The target is the co-chaperone DjlA N-terminal domain-containing protein from Crocinitomicaceae.

Target sequence: MDNRQNLYYALGIFAYAVAKADGTVQLEEKNELHKIVQEEIDHDMDFTYVEIIFKILQKDKAGFEEVHQWALDALEKGKYYLTEKIKAQFVTVLKRVADAFPPKEQAEHDLINTLIREINDFKVNMTIE

Starting minibinder sequence: GKEERKKEVREIGRKMRFALFDILNEFLKQNNDPEKWEEKIAEFDRLLDIVERIVEKLLKEIN

The two are predicted to dock like this:
Amino acid sequence: MDNRQNLYYALGIFAYAVAKADGTVQLEEKNELHKIVQEEIDHDMDFTYVEIIFKILQKDKAGFEEVHQWALDALEKGKYYLTEKIKAQFVTVLKRVADAFPPKEQAEHDLINTLIREINDFKVNMTIE
Amino acid sequence: GKEERKKEVREIGRKMRFALFDILNEFLKQNNDPEKWEEKIAEFDRLLDIVERIVEKLLKEIN
């Protein structure tokens, strides 16, 4: 995958991690994700990657700890294409996913807030080296 | 043991899903027409369902 693909691959993993924080990822969550990414992401290939990766992880029943690390690794691989606009886009998507399927426990809220903070704190580099 | 066998089955399922993704991704990279993507994505979805049924059947046989 190229660096841009890695960004939207990472968003798919982050979205799954947010949805997984409440314990279960159901079909209704996939339909709501489709609406969210279609509205928030400009390019068809970009939101298609988000949906494909989310679907794979849902079928795999991947655990939160594992996908959290994968999301960070993918974000790192795509960092040279990351802009403040794209970071804001990612945060908006994750907040909408969390709102659609709100976590029931304070610990789950804290996990989601940590994911959002990690994206916000990720340094955007306009110049490579 | 039973739990190690189940872990192996789930790992095989994961490998199959990502292999299918790699195939789909190569098609998407070579074709910039979203309408052509729809047909291939539908095919991918059906293959994912097959993998899910295989994994479920194998897990039930271990129980």

All structures here, and all judgments of whether an edit strengthens, weakens or preserves binding, are computed rather than measured.

## Arg53Lys

The first variant swaps one positive side chain for another on the binder's second helix, where Arg53 has no lasting contact with the target.

The Arg53Lys variant shows essentially unchanged predicted binding. Lysine doesn't engage the target either, so there is probably little to gain or lose. The starting design remains the incumbent, the design each new variant is built from and compared with.

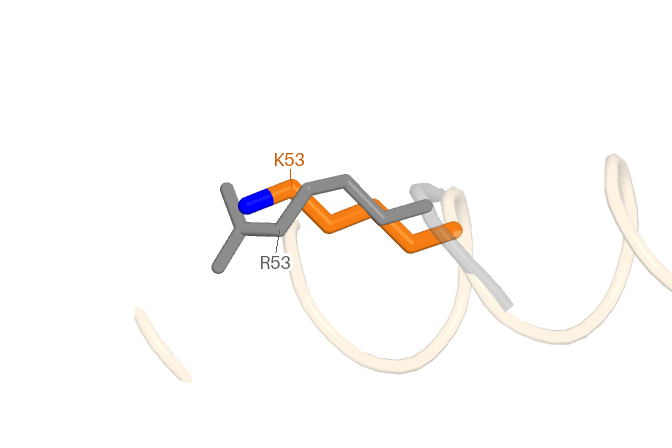
Arg53Lys, with the old side chain in gray and the new in orange; target residues, blue in these close-ups, are too distant to appear here. In every panel, a dashed line is a polar contact in that particular model; a bond that most other predictions lack is treated as absent in the text.

## Phe21Tyr, Leu28Ala, Ile41Val and Phe44Leu

The binder's Phe21 nestles among the target's Met1, Tyr49, Ile52, Ile53 and Ile56, and its Phe44 shares Ile52 and Ile56. Binder Leu28 rests against target Met45, while binder Ile41 grazes target Thr48.

Modeled together, these edits appear to impair binding severely. No reliable complex emerges, and the incumbent stays. Shrinking three nonpolar side chains while adding a hydroxyl to a greasy contact plausibly spoils the fit, though no single edit can be blamed.

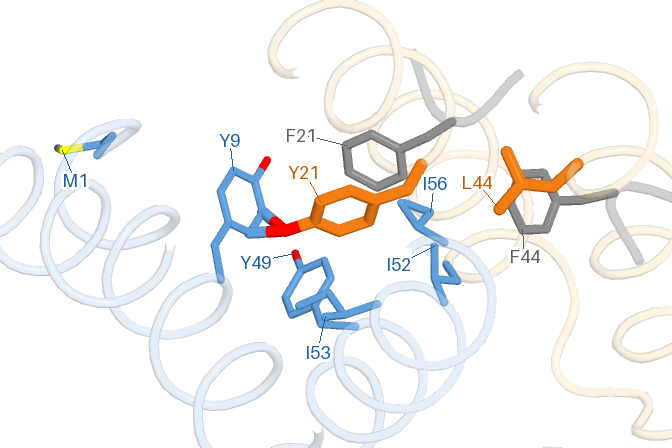
Phe21Tyr and Phe44Leu beside target Tyr49, Ile52, Ile53 and Ile56.

## Arg14Asn, Arg17Ile, Phe21Asp and Phe44Ile

Both phenylalanines change again, along with two arginines on the first helix. Binder Arg14 forms salt bridges with the target's Asp60 and Glu66 and leans on Trp70. Binder Arg17 also pairs with target Asp60, lies along Ile56 and Lys59, and hydrogen-bonds to the Lys59 backbone.

This combination strongly disfavors binding in the prediction and is dropped. The binder's placement becomes uncertain. Likely costs include losing positive charge opposite the acidic residues and putting a carboxylate against isoleucines, which cannot replace the water it would shed.

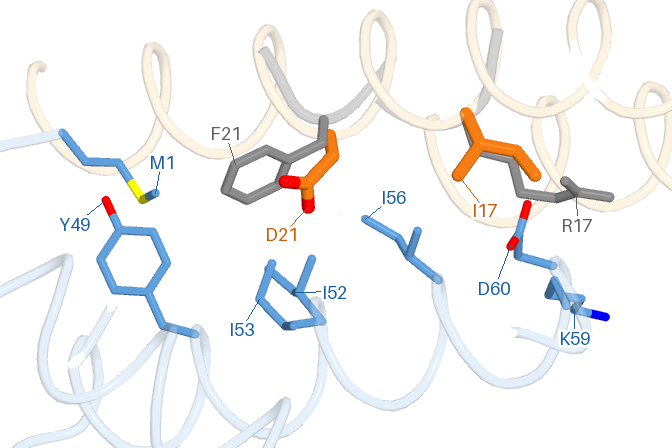
Phe21Asp and Arg17Ile overlaid on the incumbent's pose, near target Tyr49, Ile52, Ile56, Lys59 and Asp60.

## Arg14Thr, Phe18Ala, Lys29Asn and Trp37Asp

Besides Arg14 and its salt bridges, these edits replace the binder's Phe18, which touches target Ile56, and Trp37, which lies against target Asp44 and Met45. Binder Lys29 only brushes the target's Gln5 and Tyr49.

For this variant, the predicted affinity declines steeply, and the incumbent is kept. With no dependable pose, the cause is a guess: two aromatic rings disappear, and threonine has neither the reach nor the charge of arginine.

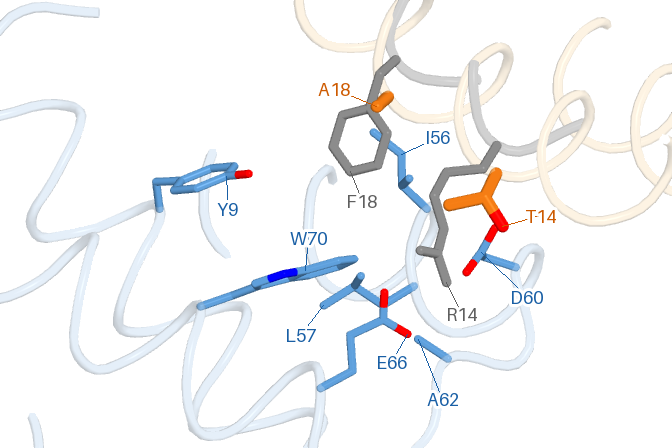
Arg14Thr and Phe18Ala overlaid on the incumbent's pose, near target Ile56, Asp60, Glu66 and Trp70.

## Phe18Trp

Here the binder's ring against target Ile56 is enlarged, with nothing else altered.

The Phe18Trp variant shows poorer predicted binding and is set aside. Tryptophan keeps the target's Ile56, reaches Tyr9 and Ile53, and hydrogen-bonds to Asp60. Elsewhere, binder Leu48 picks up target Lys59, while binder Phe21 loses target Met1. These contacts don't explain the decline, a reminder that touching more of the target need not mean fitting it better.

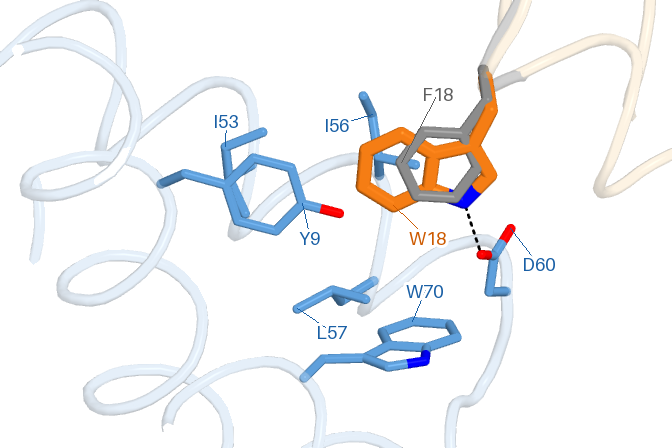
Phe18Trp among target Tyr9, Ile53, Ile56 and Asp60.

## Leu28Met, Ile41Asn, Asp45Glu and Leu48Val

The binder's Asp45 and Leu48 both meet target Lys55, the aspartate through a salt bridge. Its Leu28 touches target Met45, and its Ile41 just reaches target Thr48.

In the model, this set appears to impair binding badly, leaving no trustworthy arrangement of the two proteins. The incumbent stands. The edits look mild, but asparagine and valine both suit helices less well than the residues they replace, which may unsettle the second helix.

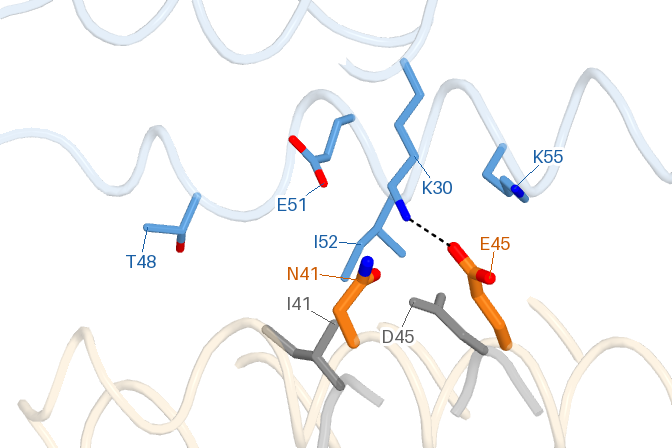
Asp45Glu and Ile41Asn near target Lys30, Thr48, Ile52 and Lys55.

## Arg17Gln, Asn25His, Pro34Thr and Phe44Ser

Binder Asn25 hydrogen-bonds to target Tyr49, and binder Pro34 sits against target Asp44. Arg17 supplies a salt bridge to the target's Asp60, and Phe44 covers the target's Ile52 and Ile56.

Together these edits are predicted to disfavor binding heavily, and none is kept. The model cannot place the binder with confidence. One possible contributor is serine at 44, which is too small and polar to cover the isoleucines.

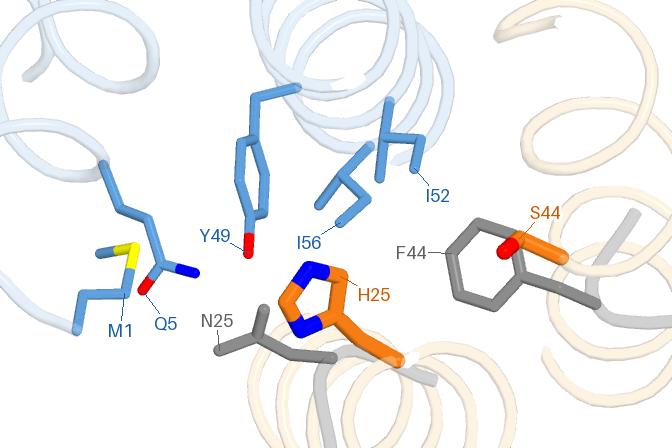
Asn25His and Phe44Ser overlaid on the incumbent's pose, near target Tyr49, Ile52 and Ile56.

## Arg14Ile, Asn25Leu, Lys29Val and Asp49Tyr

Polar residues give way to more hydrophobic ones. On the binder, Arg14 pairs with target Asp60 and Glu66, and Asp49 with target Lys59. Asn25 and, faintly, Lys29 meet target Tyr49.

For this variant, the computed affinity falls sharply, so the incumbent carries on. No credible docking is found. The new side chains cannot form salt bridges, which may leave the target's charged groups without partners.

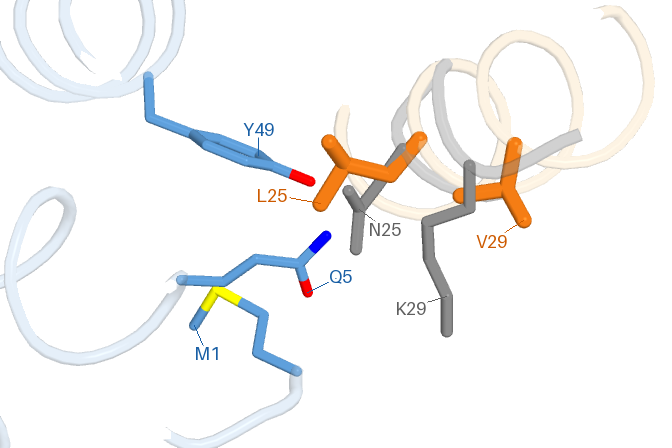
Asn25Leu and Lys29Val overlaid on the incumbent's pose, near target Met1, Gln5 and Tyr49.

## Gly13Arg, Arg17Leu, Phe18Trp and Asn25Asp

All four edits fall on the binder's first helix. Gly13 has no regular target partner, Arg17 grips the target's Lys59 and Asp60, Phe18 touches its Ile56, and Asn25 hydrogen-bonds to its Tyr49.

The variant shows better predicted binding and becomes the incumbent, with all four edits carried forward.

Arg13 lies against target Asp60 and hydrogen-bonds to its backbone. Leu17 still touches the target's Lys59 and Asp60, without the old polar bonds. Trp18 covers target Ile53 and Ile56, while Asp25 only skims target Gln5 and Tyr49. Binder Leu48 and Glu52 also settle against target Lys59, and Phe21 lets go of target Met1.

Arg13 may take over some of Arg17's polar role, and replacing glycine should steady the helix. Phe18Trp was unfavorable alone, so either its effect depends on its neighbors or the other edits outweigh it.

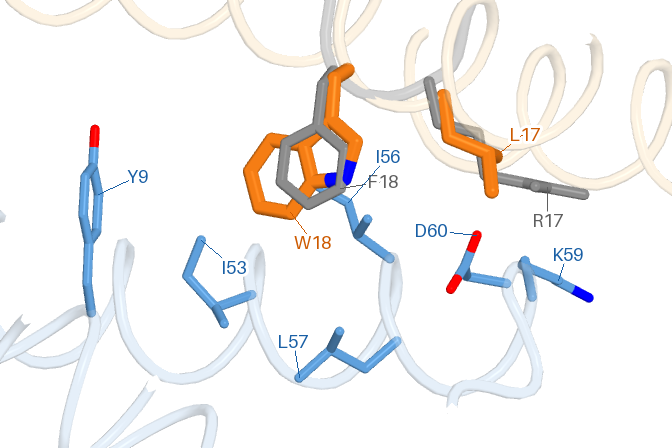
Arg17Leu and Phe18Trp beside target Ile53, Ile56, Lys59 and Asp60.

## Arg14Tyr, Leu17Ile, Asp25Asn and Phe44Tyr

Binder Arg14 still bridges target Asp60 and Glu66, with Leu17 against target Lys59 and Asp60. Asp25 lightly touches the target's Gln5 and Tyr49, and Phe44 rests on its Ile52 and Ile56.

What is modeled here appears to impair binding greatly, and the variant is discarded without yielding a reliable pose. Asparagine at 25 was compatible with the starting complex, so suspicion falls more on the lost charge at 14, the altered branching at 17 or the hydroxyl at 44.

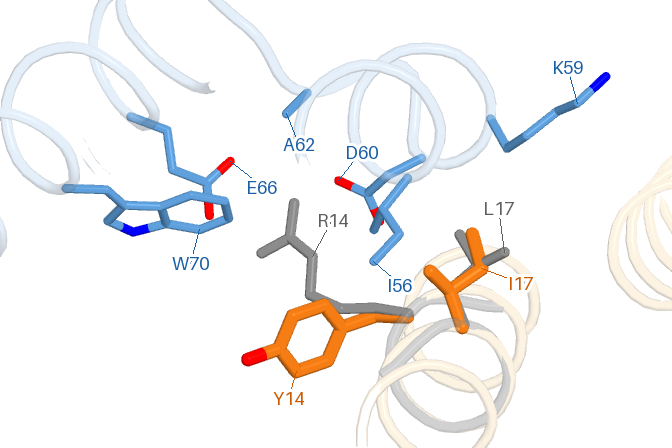
Arg14Tyr and Leu17Ile overlaid on the incumbent's pose, near target Lys59, Asp60, Glu66 and Trp70.

## Leu28Arg

Near the end of the binder's first helix, Leu28 contacts only the target's Met45.

Leu28Arg is predicted to favor binding, and this variant takes over as the incumbent. Arginine keeps target Met45, extends along Tyr49 and forms a salt bridge with Asp46. Binder Trp37 shifts too, leaving target Asp44 to touch Tyr49 and hydrogen-bond to Thr48 and the Met45 backbone. Arginine probably suits this spot because its hydrocarbon stem can do leucine's job while its charged tip reaches the acid.

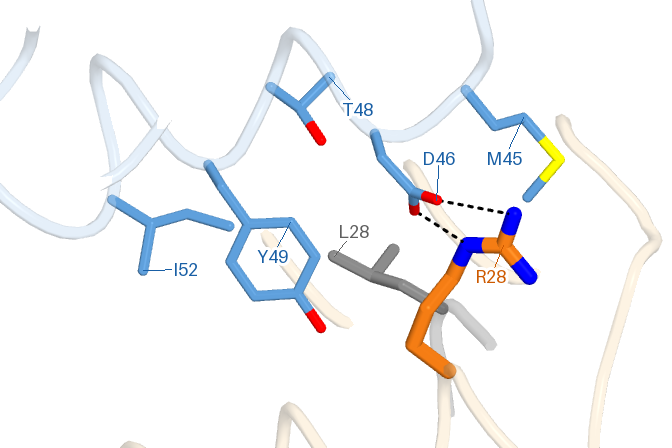
Leu28Arg beside target Met45, Asp46 and Tyr49.

## Arg13Asp, Leu17Asp, Asp25Leu and Trp37Tyr

Binder Arg13 touches the target's Asp60 and Lys61, and Leu17 its Lys59 and Asp60. In the incumbent, Asp25 now hydrogen-bonds to target Tyr49, while Trp37 spans target Met45, Thr48, Tyr49 and Ile52.

For this variant, the predicted affinity drops a long way, and the edits are rejected. Both new aspartates form salt bridges with target Lys59, but both also sit near the negative Asp60, and repulsion may cancel the benefit. Leu25 cannot hydrogen-bond to target Tyr49, and Tyr37 keeps the bond to target Thr48 but misses Ile52. Despite a few new contacts elsewhere, binder Arg14 loses its bridge to target Asp60 and Phe44 leaves the target's isoleucines.

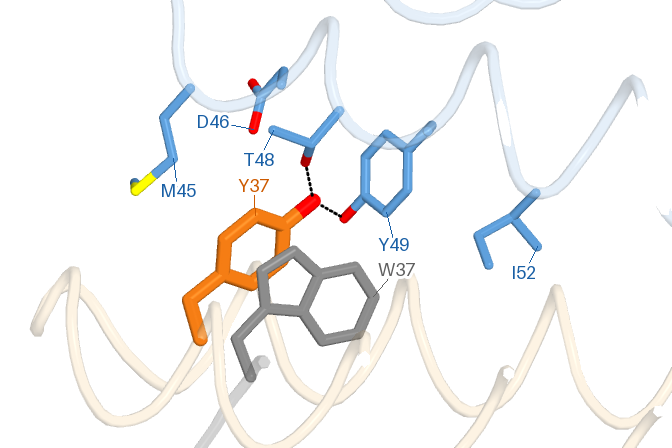
Trp37Tyr near target Met45, Thr48, Tyr49 and Ile52.

## Glu26Ala

Glu26, on the binder's first helix, makes no persistent contact with the target.

The Glu26Ala variant shows about the same predicted binding, so the incumbent is retained. Alanine is equally detached from the target and sits comfortably in helices, which probably explains the indifference.

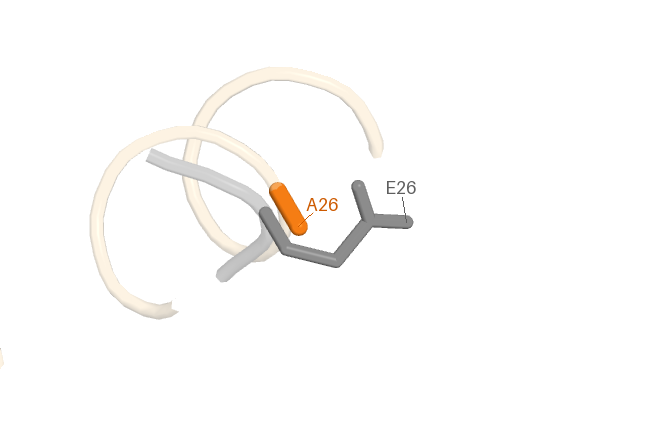
Glu26Ala, with no target residue near enough to be drawn.

## Asp33Asn, Ile41Val, Leu48Pro and Asp49Gly

Asp33, in the binder's loop, grazes target Met45. On the second helix, Ile41 now rests against target Thr48 and Ile52, Leu48 lies along target Lys55 and Lys59, and Asp49 pairs with that same Lys59.

The modeled combination appears to impair binding drastically and goes no further. There is no convincing complex to inspect, but proline followed by glycine is a likely way to break a helix, and the salt bridge from position 49 is forfeited as well.

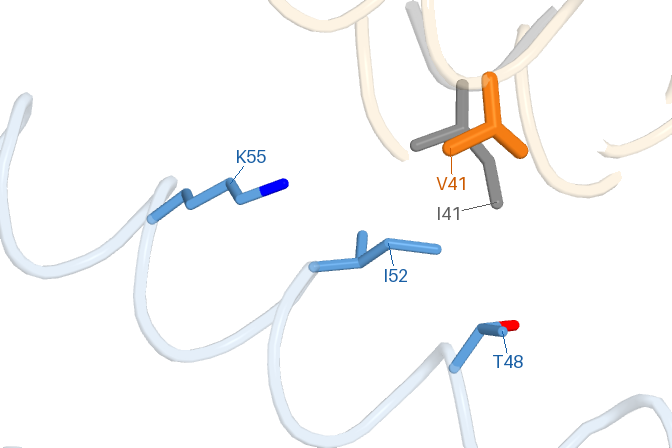
Ile41Val overlaid on the incumbent's pose, near target Thr48, Ile52 and Lys55.

## Ile23Glu, Glu26Ala, Pro34Lys and Glu38Leu

Of these binder residues, only Pro34, at the start of the second helix, has a consistent partner: the target's Met45.

This set favors binding in the prediction, and all four edits pass into a new incumbent. Lys34 retains target Met45, adds the target's Ile41 and forms a salt bridge with its Asp42. Leu38 brushes target Ile41, while Glu23 and Ala26 stay clear. Binder Trp37 gives up its bond to the target's Met45 backbone.

Lys34 is the most plausible contributor, since like Arg28 it offers a nonpolar stem and a positive tip to a mixed surface. It is not tested alone, however, and only Glu26Ala has been isolated, with no apparent effect.

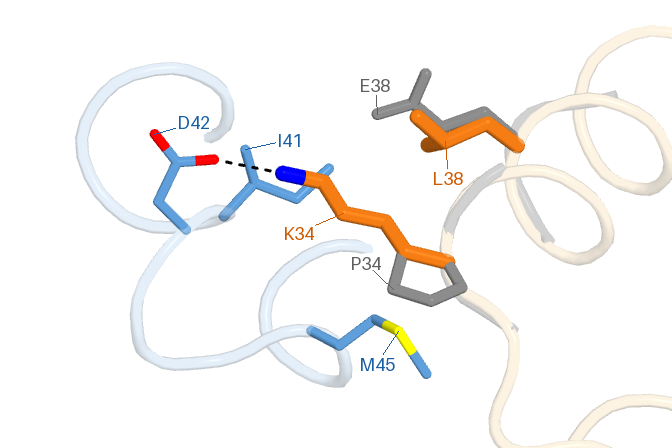
Pro34Lys and Glu38Leu beside target Ile41, Asp42 and Met45.

## Leu17Val

This edit shortens the binder side chain that lies against the target's Lys59 and Asp60.

For the Leu17Val variant, the predicted affinity declines, and leucine stays. Valine touches target Ile56 in place of its former partners. Nearby, binder Arg13 loses its bond to the target's Asp60 backbone, and Arg14 comes away from target Trp70. A short side chain that branches next to the backbone seems to fit poorly here, with knock-on effects for its neighbors.

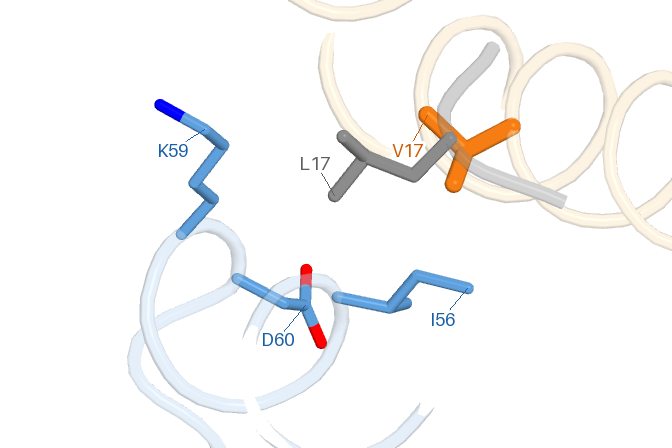
Leu17Val near target Ile56, Lys59 and Asp60.

## Arg13Ala, Arg14His, Arg28His and Lys34Arg

Four positive binder residues change. Arg13 bonds to the target's Asp60 backbone, and Arg14 pairs with its Asp60 and Glu66. At the other end, Arg28 and Lys34 flank target Met45 and pair with Asp46 and Asp42, respectively.

The variant shows much poorer predicted binding and is not adopted. Ala13 loses touch with the target. His14 and His28 hydrogen-bond to target Asp60 and Asp46, but their predecessors' salt bridges are gone. Arg34 preserves the bridge to target Asp42, while binder Asp25 loses a hydrogen bond to target Gln5. Histidine, shorter and mostly neutral, is probably a weak stand-in for arginine.

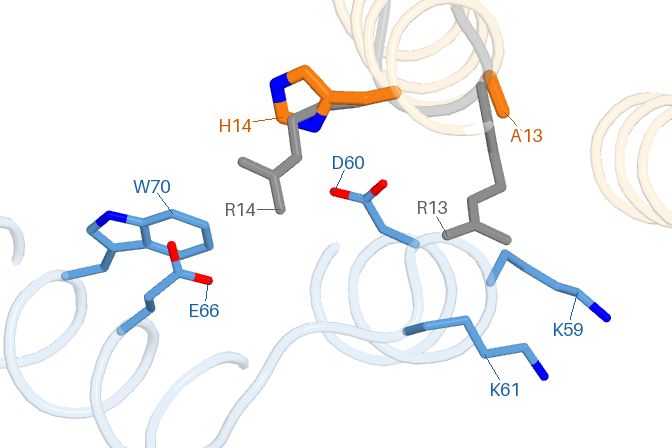
Arg14His and Arg13Ala near target Asp60, Lys61, Glu66 and Trp70.

## Arg28Met

This edit removes the charge from binder Arg28, which lies along target Met45 and Tyr49 and pairs with Asp46.

Modeled alone, Arg28Met appears to impair binding severely, so arginine is kept. Methionine touches the target's Met45, Thr48 and Ile52 but abandons Tyr49 and Asp46. Binder Lys34 also loses target Asp42 and Met45, amid smaller shifts among the aromatic residues. Together with the gain from Leu28Arg, this suggests that position 28 needs charge as well as length, perhaps partly to hold the neighboring contacts in place.

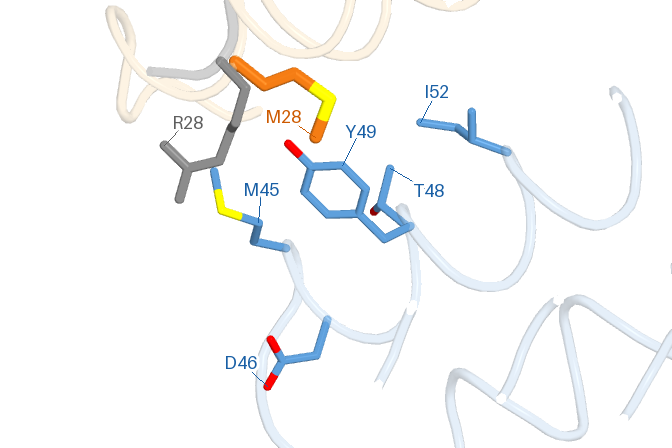
Arg28Met among target Met45, Asp46, Thr48, Tyr49 and Ile52.

## Arg13Ala, Leu17Ile, Lys34Ser and Glu52Arg

The binder's Arg13 and Leu17 meet the target around Asp60. Its Lys34 forms a salt bridge with target Asp42, and its Glu52 forms one with target Lys59.

These edits are predicted to disfavor binding strongly, and the incumbent holds. The binder has no well-defined position on the target. Arg52 would face a like charge in target Lys59 and Ser34 cannot form a salt bridge, though the individual costs can't be separated.

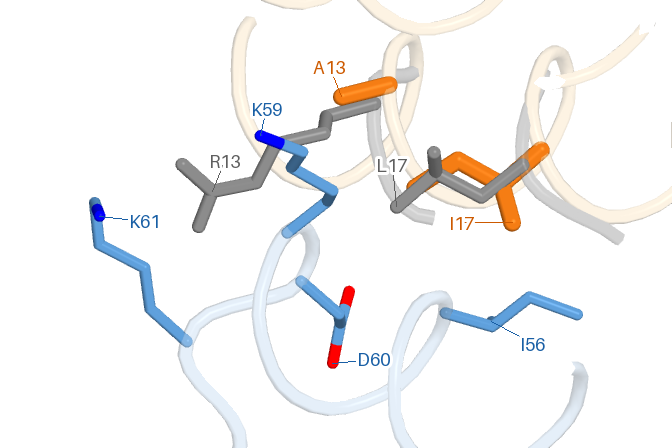
Leu17Ile and Arg13Ala overlaid on the incumbent's pose, near target Lys59, Asp60 and Lys61.

## What the target wants

The best design overall carries Gly13Arg, Arg17Leu, Phe18Trp, Ile23Glu, Asn25Asp, Glu26Ala, Leu28Arg, Pro34Lys and Glu38Leu. Its interface is modeled with confidence, and its predicted binding is far better than the starting design's.

Final sequence: GKEERKKEVREIRRKMLWALFDELDAFRKQNNDKEKWLEKIAEFDRLLDIVERIVEKLLKEIN

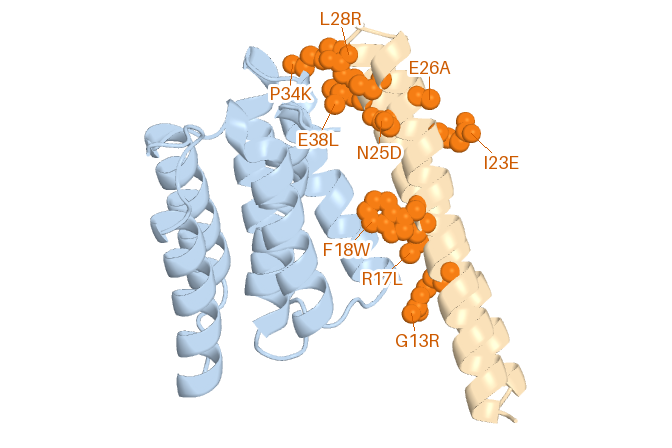
The final complex, with the target in pale blue, the binder in pale orange and side chains that differ from the start as orange spheres.

The predictions favor a hydrophobic center bordered by matched charges. The binder's Trp18, Phe21, Leu24, Trp37, Ile41 and Phe44 cover the target's helical patch of Tyr49, Ile52, Ile53 and Ile56. Large nonpolar side chains seem to belong here, although the evidence comes mostly from combined edits, and enlarging position 18 alone is unfavorable. At the rim, binder Asp25 and Trp37 offer hydrogen bonds to target Tyr49 and Thr48.

At one end, the models favor long, positive side chains: Arg28 for the target's Asp46, the best-supported choice, and Lys34 for its Asp42, both also touching target Met45. At the other end, they favor Arg14 facing target Asp60 and Glu66, Arg13 reaching the Asp60 backbone, and leucine over valine at 17. Along the second helix, the binder's Asp45, Asp49 and Glu52 answer the target's Lys55 and Lys59, with Leu48 against the lysines.

The predictions argue against neutralizing these charged positions, placing acids beside target Asp60 or a positive charge opposite target Lys59, shrinking or adding polarity to the hydrophobic center, and putting proline or glycine in mid-helix. Binder positions 26 and 53, away from the interface, appear to tolerate the changes tried.